# Mutating a minibinder against a phosphopantetheine attachment site

The target is a phosphopantetheine attachment site from Selenomonadaceae.

Target sequence: MDSYKEKVKELIHDIEEYEDFEDDTDLLQKGIMKSLCFMYVVTELEHEYGFTFPEDELDIKNFDTVEHIAKLVKSLVDSK

Starting binder sequence: SISVEGLHRTALQFIKVLRSRAEDPEIRRALQRLYDLAARVHNLTRAELIRILDILSDIFDLIEAGDPANNERILAKIAEAGEIVARRA

Predicted structure:
């Protein structure tokens, strides 16, 4: 779990270099998770871990916190 | 910073997601053509990829708004991205 959170934070910082946030910060409300960040995070997580997000999970609203994203990643990795 | 390869990968994924979200058949076909063209081109510069991603972000916002009055604007933006890619094809 912690390694997934660290990877997610790293990817967000690739786009939003100077933003500071916690694992439970609402990234949508703070304007950190916009379409580009969302698509980059999705793309690089699929590349890193070798899964494809199901279409019904590719909703920006599911990418609201680092913790939520990390849980999605872990679930998909575990189900491969 | 993000690699050129990462930007290209992100652009391709972005086009796929936009196509899956678009309801209009003409928009879906235009996005498929853009995807096919972008997937064949390997020499897009960082600046071109950033411009393409900016255009795709605009398209994302228009599709998410869900207003069919935006369909011609969406098609025009797809064409704009396609011209950037086509210069390298």
């Amino acid at each position: 779990m912690d390694s997934y959170k660290e990877k997610v934070k790293e990817l967000i910082h690739d786009i939003e270099e100077y933003e500071d946030f916690e694992d439970d910060t609402d990234l949508l409300q703070k304007g950190i998770m916009k379409s580009l960040c969302f698509m980059y995070v999705v793309t690089e997580l699929e590349h890193e871990y070798g899964f494809t997000f199901p279409e019904d999970e590719l909703d920006i609203k599911n990418f609201d916190t680092v913790e939520h994203i990390a849980k999605l990643v872990k679930s998909l990795v575990d189900s491969k | 910073s993000i690699s050129v390869e990462g930007l290209h990968r992100t652009a391709l994924q972005f086009i796929k997601v936009l196509r899956s979200r678009a309801e209009d058949p003409e928009i879906r076909r235009a996005l498929q053509r853009l995807y096919d063209l972008a997937a064949r081109v390997h020499n897009l510069t960082r600046a071109e990829l950033i411009r393409i991603l900016d255009i795709l972000s605009d398209i994302f916002d228009l599709i998410e708004a869900g207003d069919p009055a935006n369909n011609e604007r969406i098609l025009a933006k797809i064409a704009e991205a396609g011209e950037i890619v086509a210069r390298r094809a």

All structures and binding outcomes here are computed predictions, with no experiment behind them.

## Trial 1: R21Q and F60I

Problem: The starting binder is the baseline. What do R21Q in its helix 1 and F60I in helix 3 do?

Solution: Predicted binding is reduced. Binder Arg21 hydrogen-bonds to the backbone of target Leu58, a bond the shorter glutamine loses. Binder Phe60 rests against target Ser35, which isoleucine only grazes. Helix 1 also loses packing on target Met39 and Thr43. Either mutation could be responsible, and neither is kept.

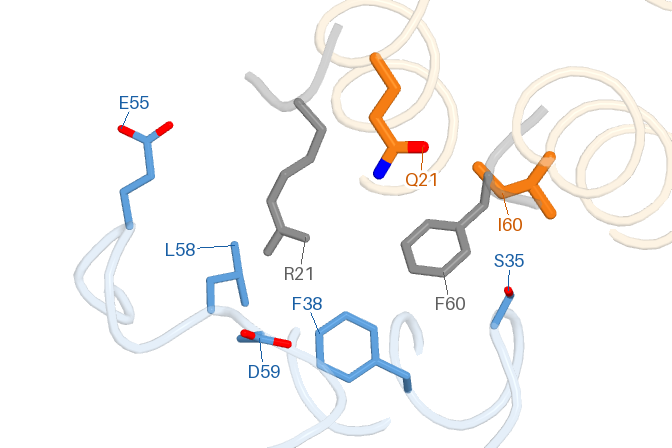
F60I and R21Q with target Ser35, Phe38 and Leu58, showing old side chains in gray, new ones in orange and target residues in blue. Here and below, any dashes link polar atoms that lie close in one sampled model; the text counts only contacts that most of the models share.

## Trial 2: R9I and F60W

Problem: How does the binder fare with R9I in helix 1 and F60W in helix 3?

Solution: The pair is predicted to be harmful. Isoleucine keeps Arg9's contact with target Thr43 but loses His47 and the salt bridge to Glu44. Tryptophan extends from target Ser35 to Phe38 and Ile60, while binder Gln13 loses its hydrogen bond to target Glu46. The lost polar contacts may outweigh the added packing.

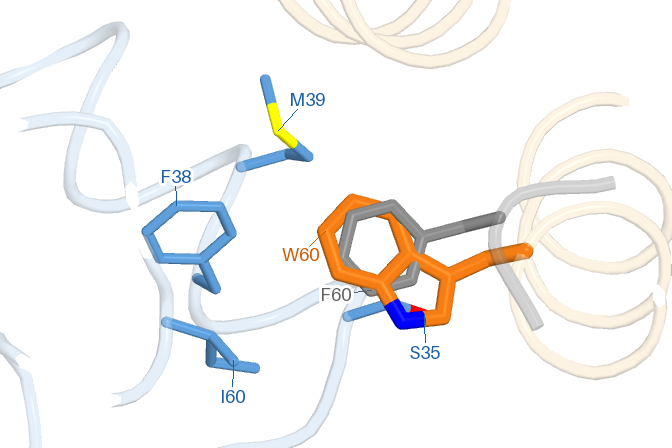
F60W with target Ser35, Phe38, Met39 and Ile60.

## Trial 3: Q13I and S20W

Problem: What follows from Q13I and S20W, both in helix 1?

Solution: Predicted binding is unchanged. Isoleucine retains target Thr43 but gives up Gln13's packing on Met39 and hydrogen bond to Glu46. Tryptophan packs against and hydrogen-bonds to target Glu55, which Ser20 only brushes. The effects may cancel, and the baseline stands.

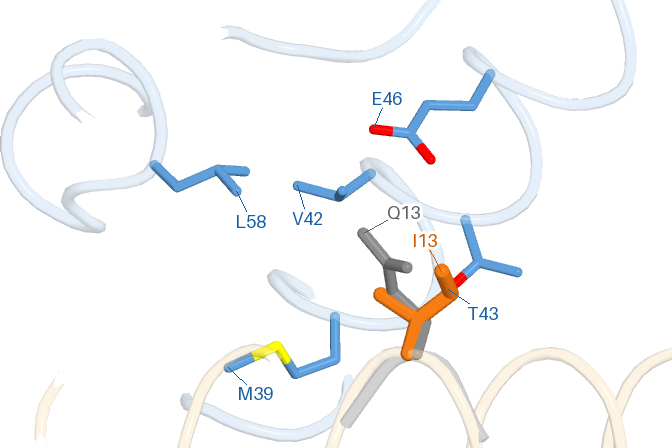
Q13I with target Met39, Thr43 and Glu46.

## Trial 4: G6V

Problem: What does G6V, early in helix 1, do?

Solution: It is predicted to be harmless, but is not kept. Gly6 hardly reaches target Glu44, whereas valine packs on Tyr40 and Glu44. Meanwhile binder Ile2 leaves target Ile15 and binder Thr10 leaves target Thr43, suggesting a trade of contacts.

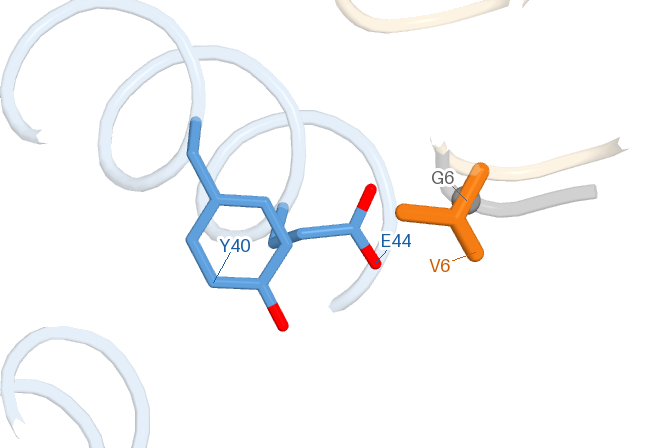
G6V with target Tyr40 and Glu44.

## Trial 5: V17I and D61S

Problem: How do V17I in helix 1 and D61S in helix 3 affect the design?

Solution: The result is a predicted loss. Isoleucine adds target Leu58 to Val17's contact with Met39, and neither residue at binder position 61 holds a steady contact. However, binder Ser57 loses its hydrogen bond to target Ser35, and binder Arg9 and Gln13 lose some packing. The two mutations cannot be separated here.

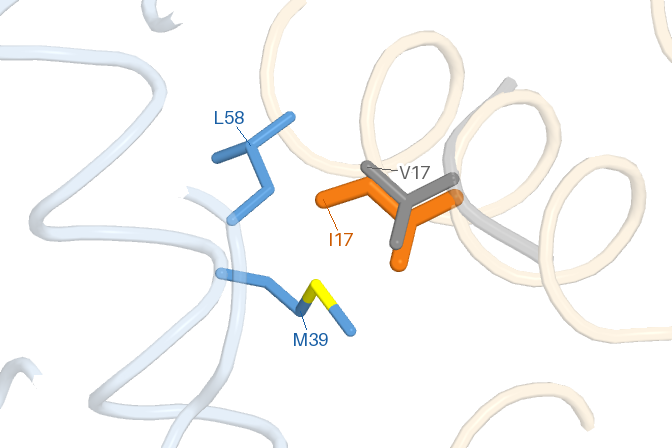
V17I with target Met39 and Leu58.

## Trial 6: G6H

Problem: What happens with G6H in helix 1?

Solution: Predicted binding is reduced. Histidine only skims target Tyr40 and Glu44, adding little over glycine. Binder Thr10 loses target Thr43, and binder Gln13 loses its bond to target Glu46. The ring may fit less easily than compact valine.

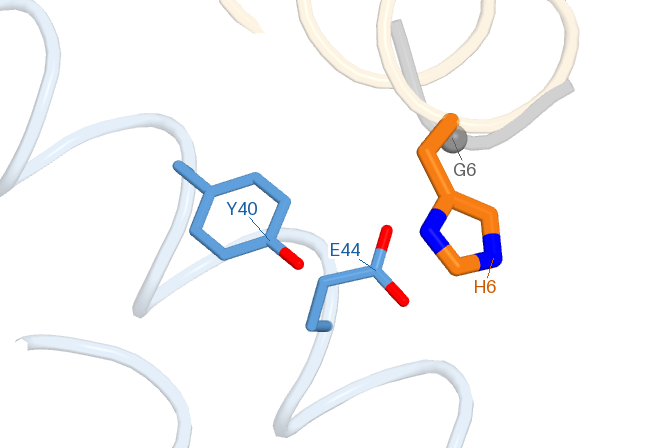
G6H with target Tyr40 and Glu44.

## Trial 7: S20Y and S57W

Problem: What comes of S20Y in helix 1 with S57W in helix 3?

Solution: This is a large predicted loss, and the binder can no longer be placed reliably. In the baseline, Ser20 grazes target Glu55 and Ser57 hydrogen-bonds to target Ser35. Since position 20 accepted tryptophan in trial 3, crowding at 57 is the likelier cause, though unproven.

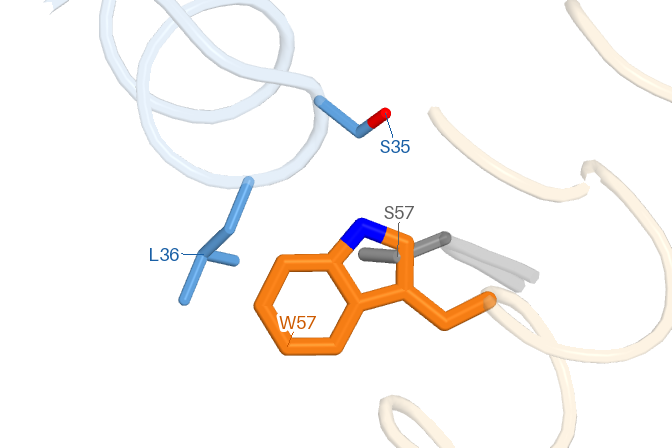
S57W with target Ser35 and Leu36.

## Trial 8: G6L

Problem: How does G6L in helix 1 compare with the baseline?

Solution: Predicted binding is greatly reduced, with no trustworthy model of the complex. Glycine sits just off target Glu44. With valine tolerated and histidine and leucine both unfavorable, this spot appears to lack room for longer side chains.

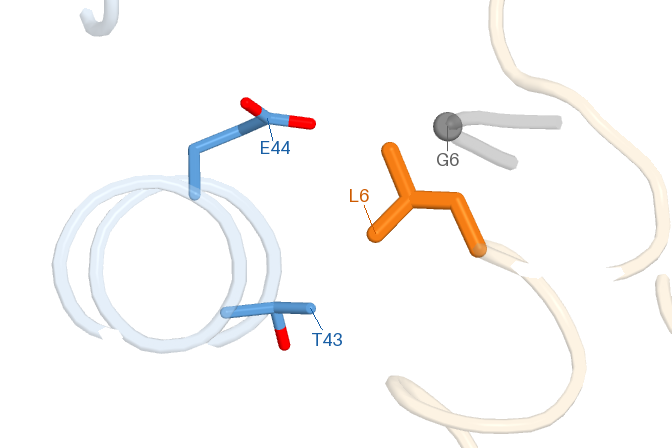
G6L with target Thr43 and Glu44.

## Trial 9: H8R and G82A

Problem: What do H8R in helix 1 and G82A in helix 4 do?

Solution: Predicted binding is improved, and both mutations enter the baseline. Neither position steadily touches the target before or after, so contacts do not explain the gain. Arginine and alanine favor helices more than histidine and glycine do, which might steady the binder's fold.

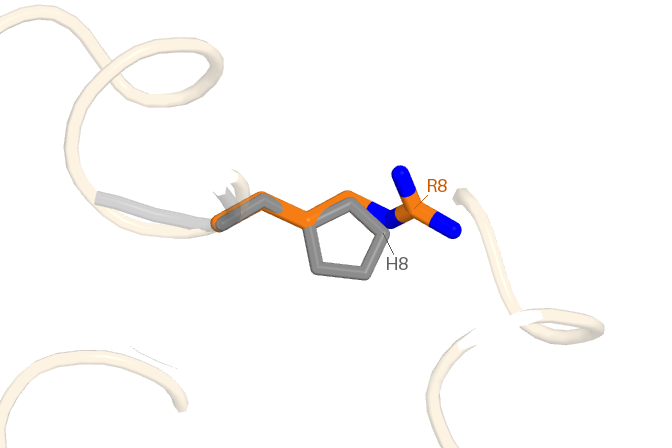
H8R, with no target residue near enough to draw.

## Trial 10: D61S

Problem: What does D61S in helix 3 do alone?

Solution: It is predicted to be harmful. Binder Asp61 lightly touches target Ser35 in this baseline, and serine makes no lasting contact. So small a difference hardly explains the result, but D61S may have contributed to trial 5's outcome too.

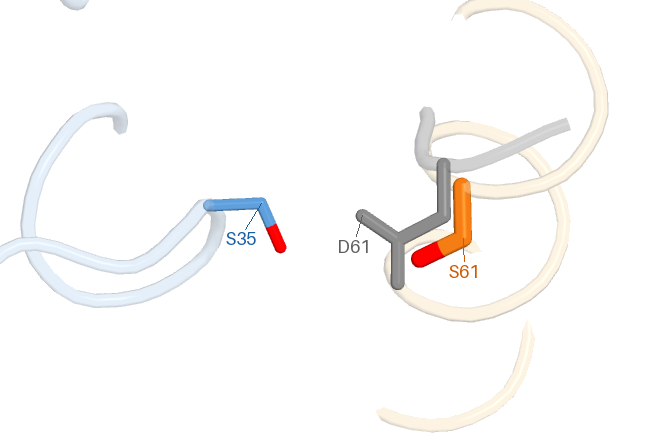
D61S with target Ser35.

## Trial 11: I2V and R9E

Problem: What is the effect of I2V in the N-terminal loop with R9E in helix 1?

Solution: Predicted binding is sharply reduced. Valine keeps Ile2's contact with target Tyr40 but loses Ile15. Glutamate loses Arg9's packing on target Thr43 and His47, and puts a negative charge beside Glu44 in place of a salt bridge. Repulsion is the likely main cause, although R9E is not tested alone.

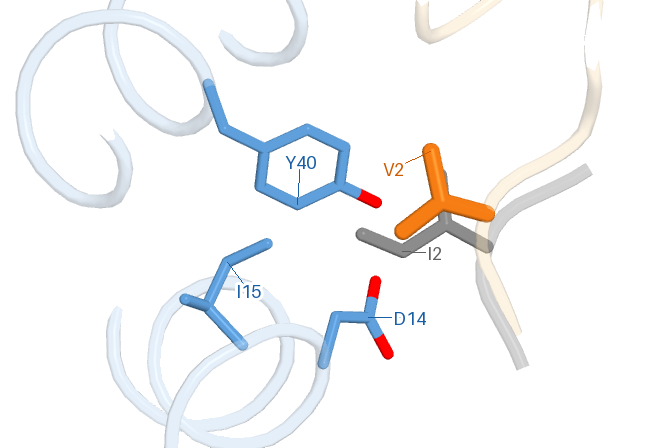
I2V with target Asp14, Ile15 and Tyr40.

## Trial 12: Q13R and E48D

Problem: How does the binder respond to Q13R in helix 1 and E48D in helix 3?

Solution: The pair is predicted to be helpful and joins the baseline. Arginine preserves Gln13's packing on target Met39 and Thr43 while turning the hydrogen bond with Glu46 into a salt bridge. Binder position 48 has no steady target contact either way. The charge pairing is a plausible explanation, but E48D may contribute.

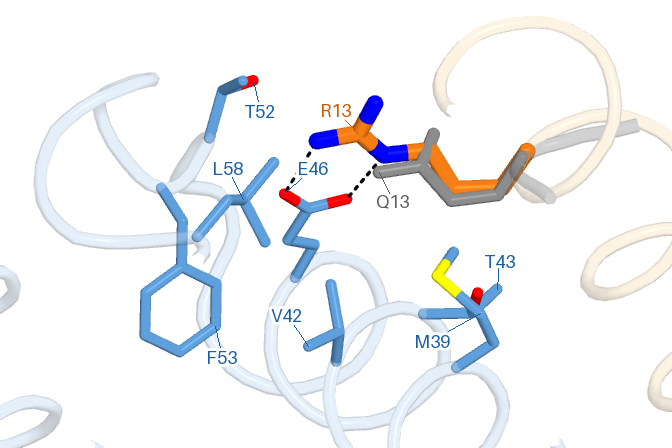
Q13R with target Met39, Thr43 and Glu46.

## Trial 13: R13W and S20G

Problem: What happens when helix 1 receives R13W and S20G?

Solution: A large predicted loss follows, leaving the binder's position uncertain. Tryptophan cannot reproduce Arg13's salt bridge to target Glu46 and may crowd Met39 and Thr43. Ser20 has only a glancing contact with target Glu55, but glycine there could weaken the helix.

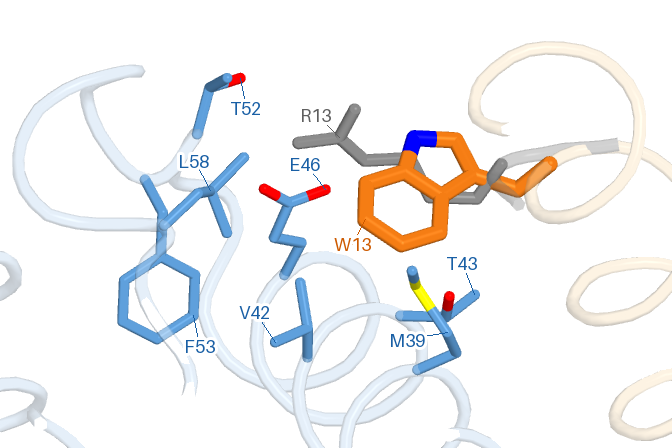
R13W with target Met39, Thr43 and Glu46.

## Trial 14: V17Y

Problem: What does V17Y in helix 1 do?

Solution: It is a predicted gain and is carried forward. Val17 reaches only target Met39, whereas tyrosine spans Phe38, Met39 and Leu58. Binder Phe60 also picks up target Ile60. Broader coverage of this hydrophobic patch seems to outweigh losing binder Arg21's bond to target Leu58 and binder Thr10's packing on target Thr43.

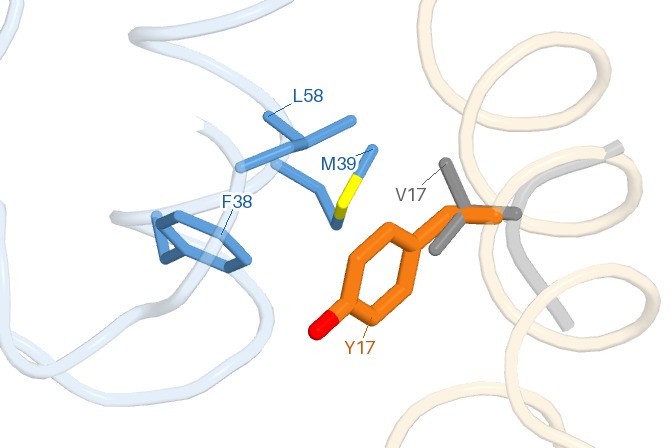
V17Y with target Phe38, Met39 and Leu58.

## Trial 15: L7Y and R21K

Problem: How do L7Y and R21K, both in helix 1, fare?

Solution: Predicted binding is unchanged, so the baseline stays. Position 7 makes no steady target contact as either residue. Arg21 now only brushes target Leu58 and Asp59, and lysine restores the hydrogen bond to Leu58's backbone. That bond may be worth little here.

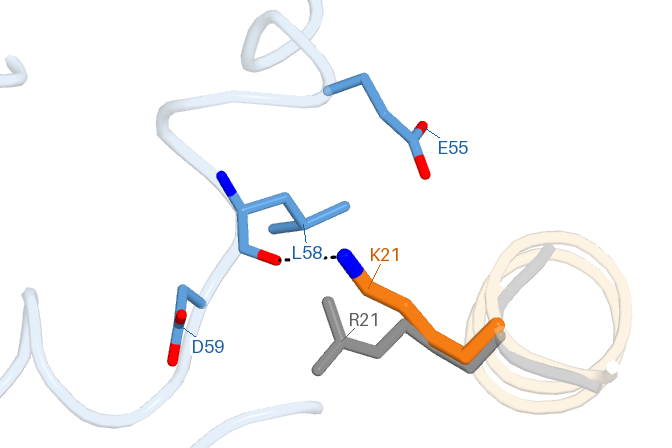
R21K with target Glu55, Leu58 and Asp59.

## Trial 16: R73E and A82R

Problem: What results from R73E and A82R in helix 4?

Solution: Together they are predicted to be harmless, and neither is adopted. Both positions lack steady target contacts before and after, which probably explains why their charges matter so little.

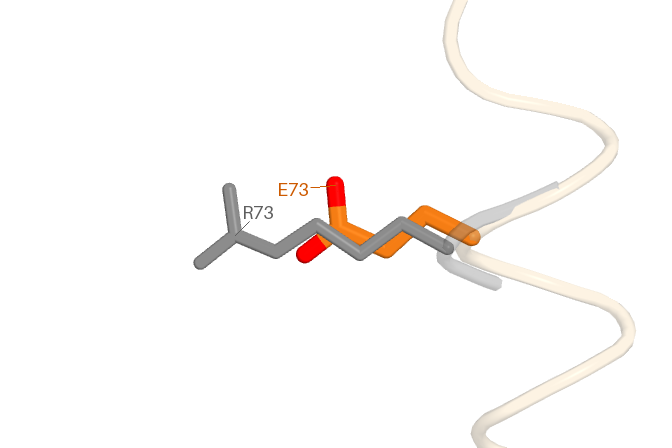
R73E, with no target residue within drawing range.

## Trial 17: R9H and Y17F

Problem: What do R9H and Y17F do in helix 1?

Solution: Predicted binding is reduced. Histidine retains Arg9's contact with target His47 but loses Thr43 and the Glu44 salt bridge. Phenylalanine covers target Phe38, Met39 and Leu58 as tyrosine does, though binder Phe60 slips off target Phe38 and Ile60. The missing salt bridge fits the other losses involving position 9, but tyrosine's hydroxyl could matter too.

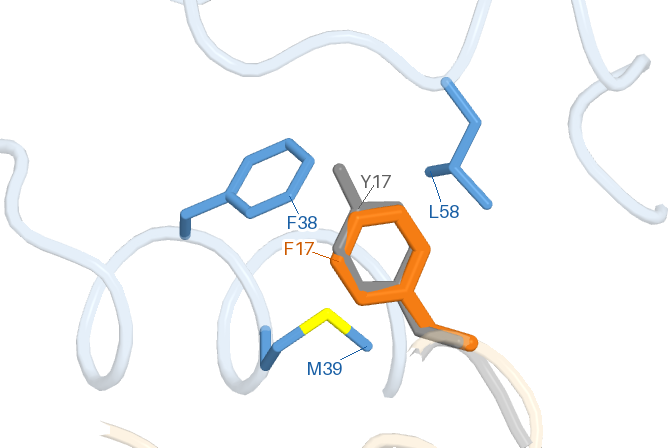
Y17F with target Phe38, Met39 and Leu58.

## Trial 18: R13I and F60S

Problem: What comes of R13I in helix 1 with F60S in helix 3?

Solution: The pair is predicted to be very harmful. Isoleucine loses Arg13's salt bridge to target Glu46 and scarcely meets Met39 and Thr43. Serine gives up Phe60's packing on target Phe38 and Ile60 and only grazes Ser35, which also loses its bond to binder Ser57. Weakening both helices' contacts at once probably explains the severity.

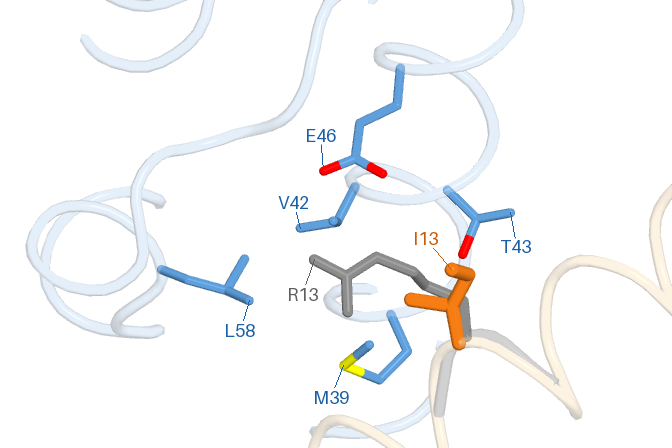
R13I with target Met39, Thr43 and Glu46.

## Trial 19: E80R

Problem: How does E80R in helix 4 affect the design?

Solution: Predicted binding is unchanged, and the mutation is not kept. Neither side chain steadily contacts the target. Binder Arg21 gains a salt bridge to target Asp59, without evident benefit.

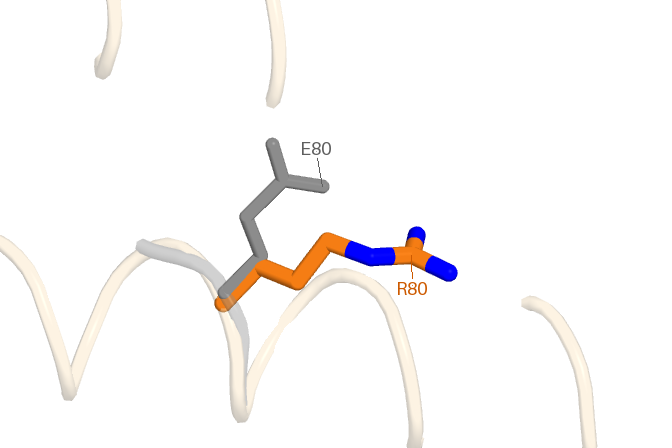
E80R, with no target residue close enough to show.

## The best design and what the target wants

The best design comes from trial 14 and carries H8R, Q13R, V17Y, E48D and G82A. Its predicted binding is greatly improved over the start, and its interface is modelled with confidence.

Final binder sequence: SISVEGLRRTALRFIKYLRSRAEDPEIRRALQRLYDLAARVHNLTRADLIRILDILSDIFDLIEAGDPANNERILAKIAEAAEIVARRA

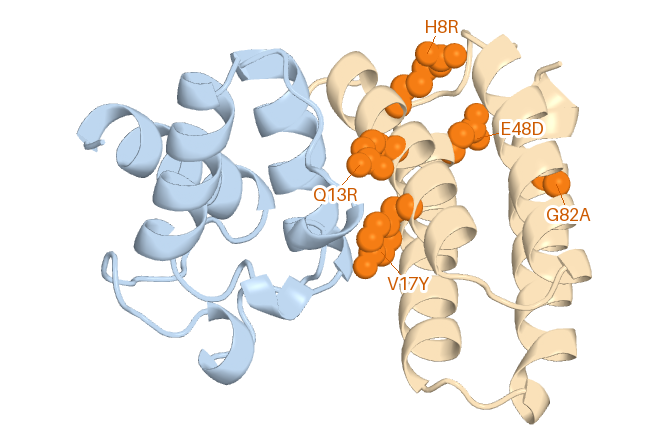
The final complex, with the target in pale blue, the binder in pale orange and side chains that differ from the start as orange spheres.

The predictions favor positive charge along binder helix 1. Arg9 and Arg13 pair with target Glu44 and Glu46 while packing on Thr43. They also favor aromatic coverage of the target's hydrophobic patch: binder Tyr17 lies on Phe38, Met39 and Leu58, and binder Phe60 on Ser35, Phe38 and Ile60. Only V17Y is shown to help by itself.

Around these, binder Ile2 packs on target Asp14, Ile15 and Tyr40, and small, polar binder Ser57 hydrogen-bonds to target Ser35. Binder Thr10, Phe14 and Leu53, never mutated, supply further packing on target Ser35, Leu36, Met39 and Tyr40.

The predictions disfavor histidine or leucine at binder position 6 and serine at 61. Paired mutations also argue, less directly, against replacing either interface arginine, especially with an acid at 9, and against bulk at 57 or a smaller residue at 60. Added contacts appear to help most when the salt bridges and the hydrogen bond to target Ser35 survive.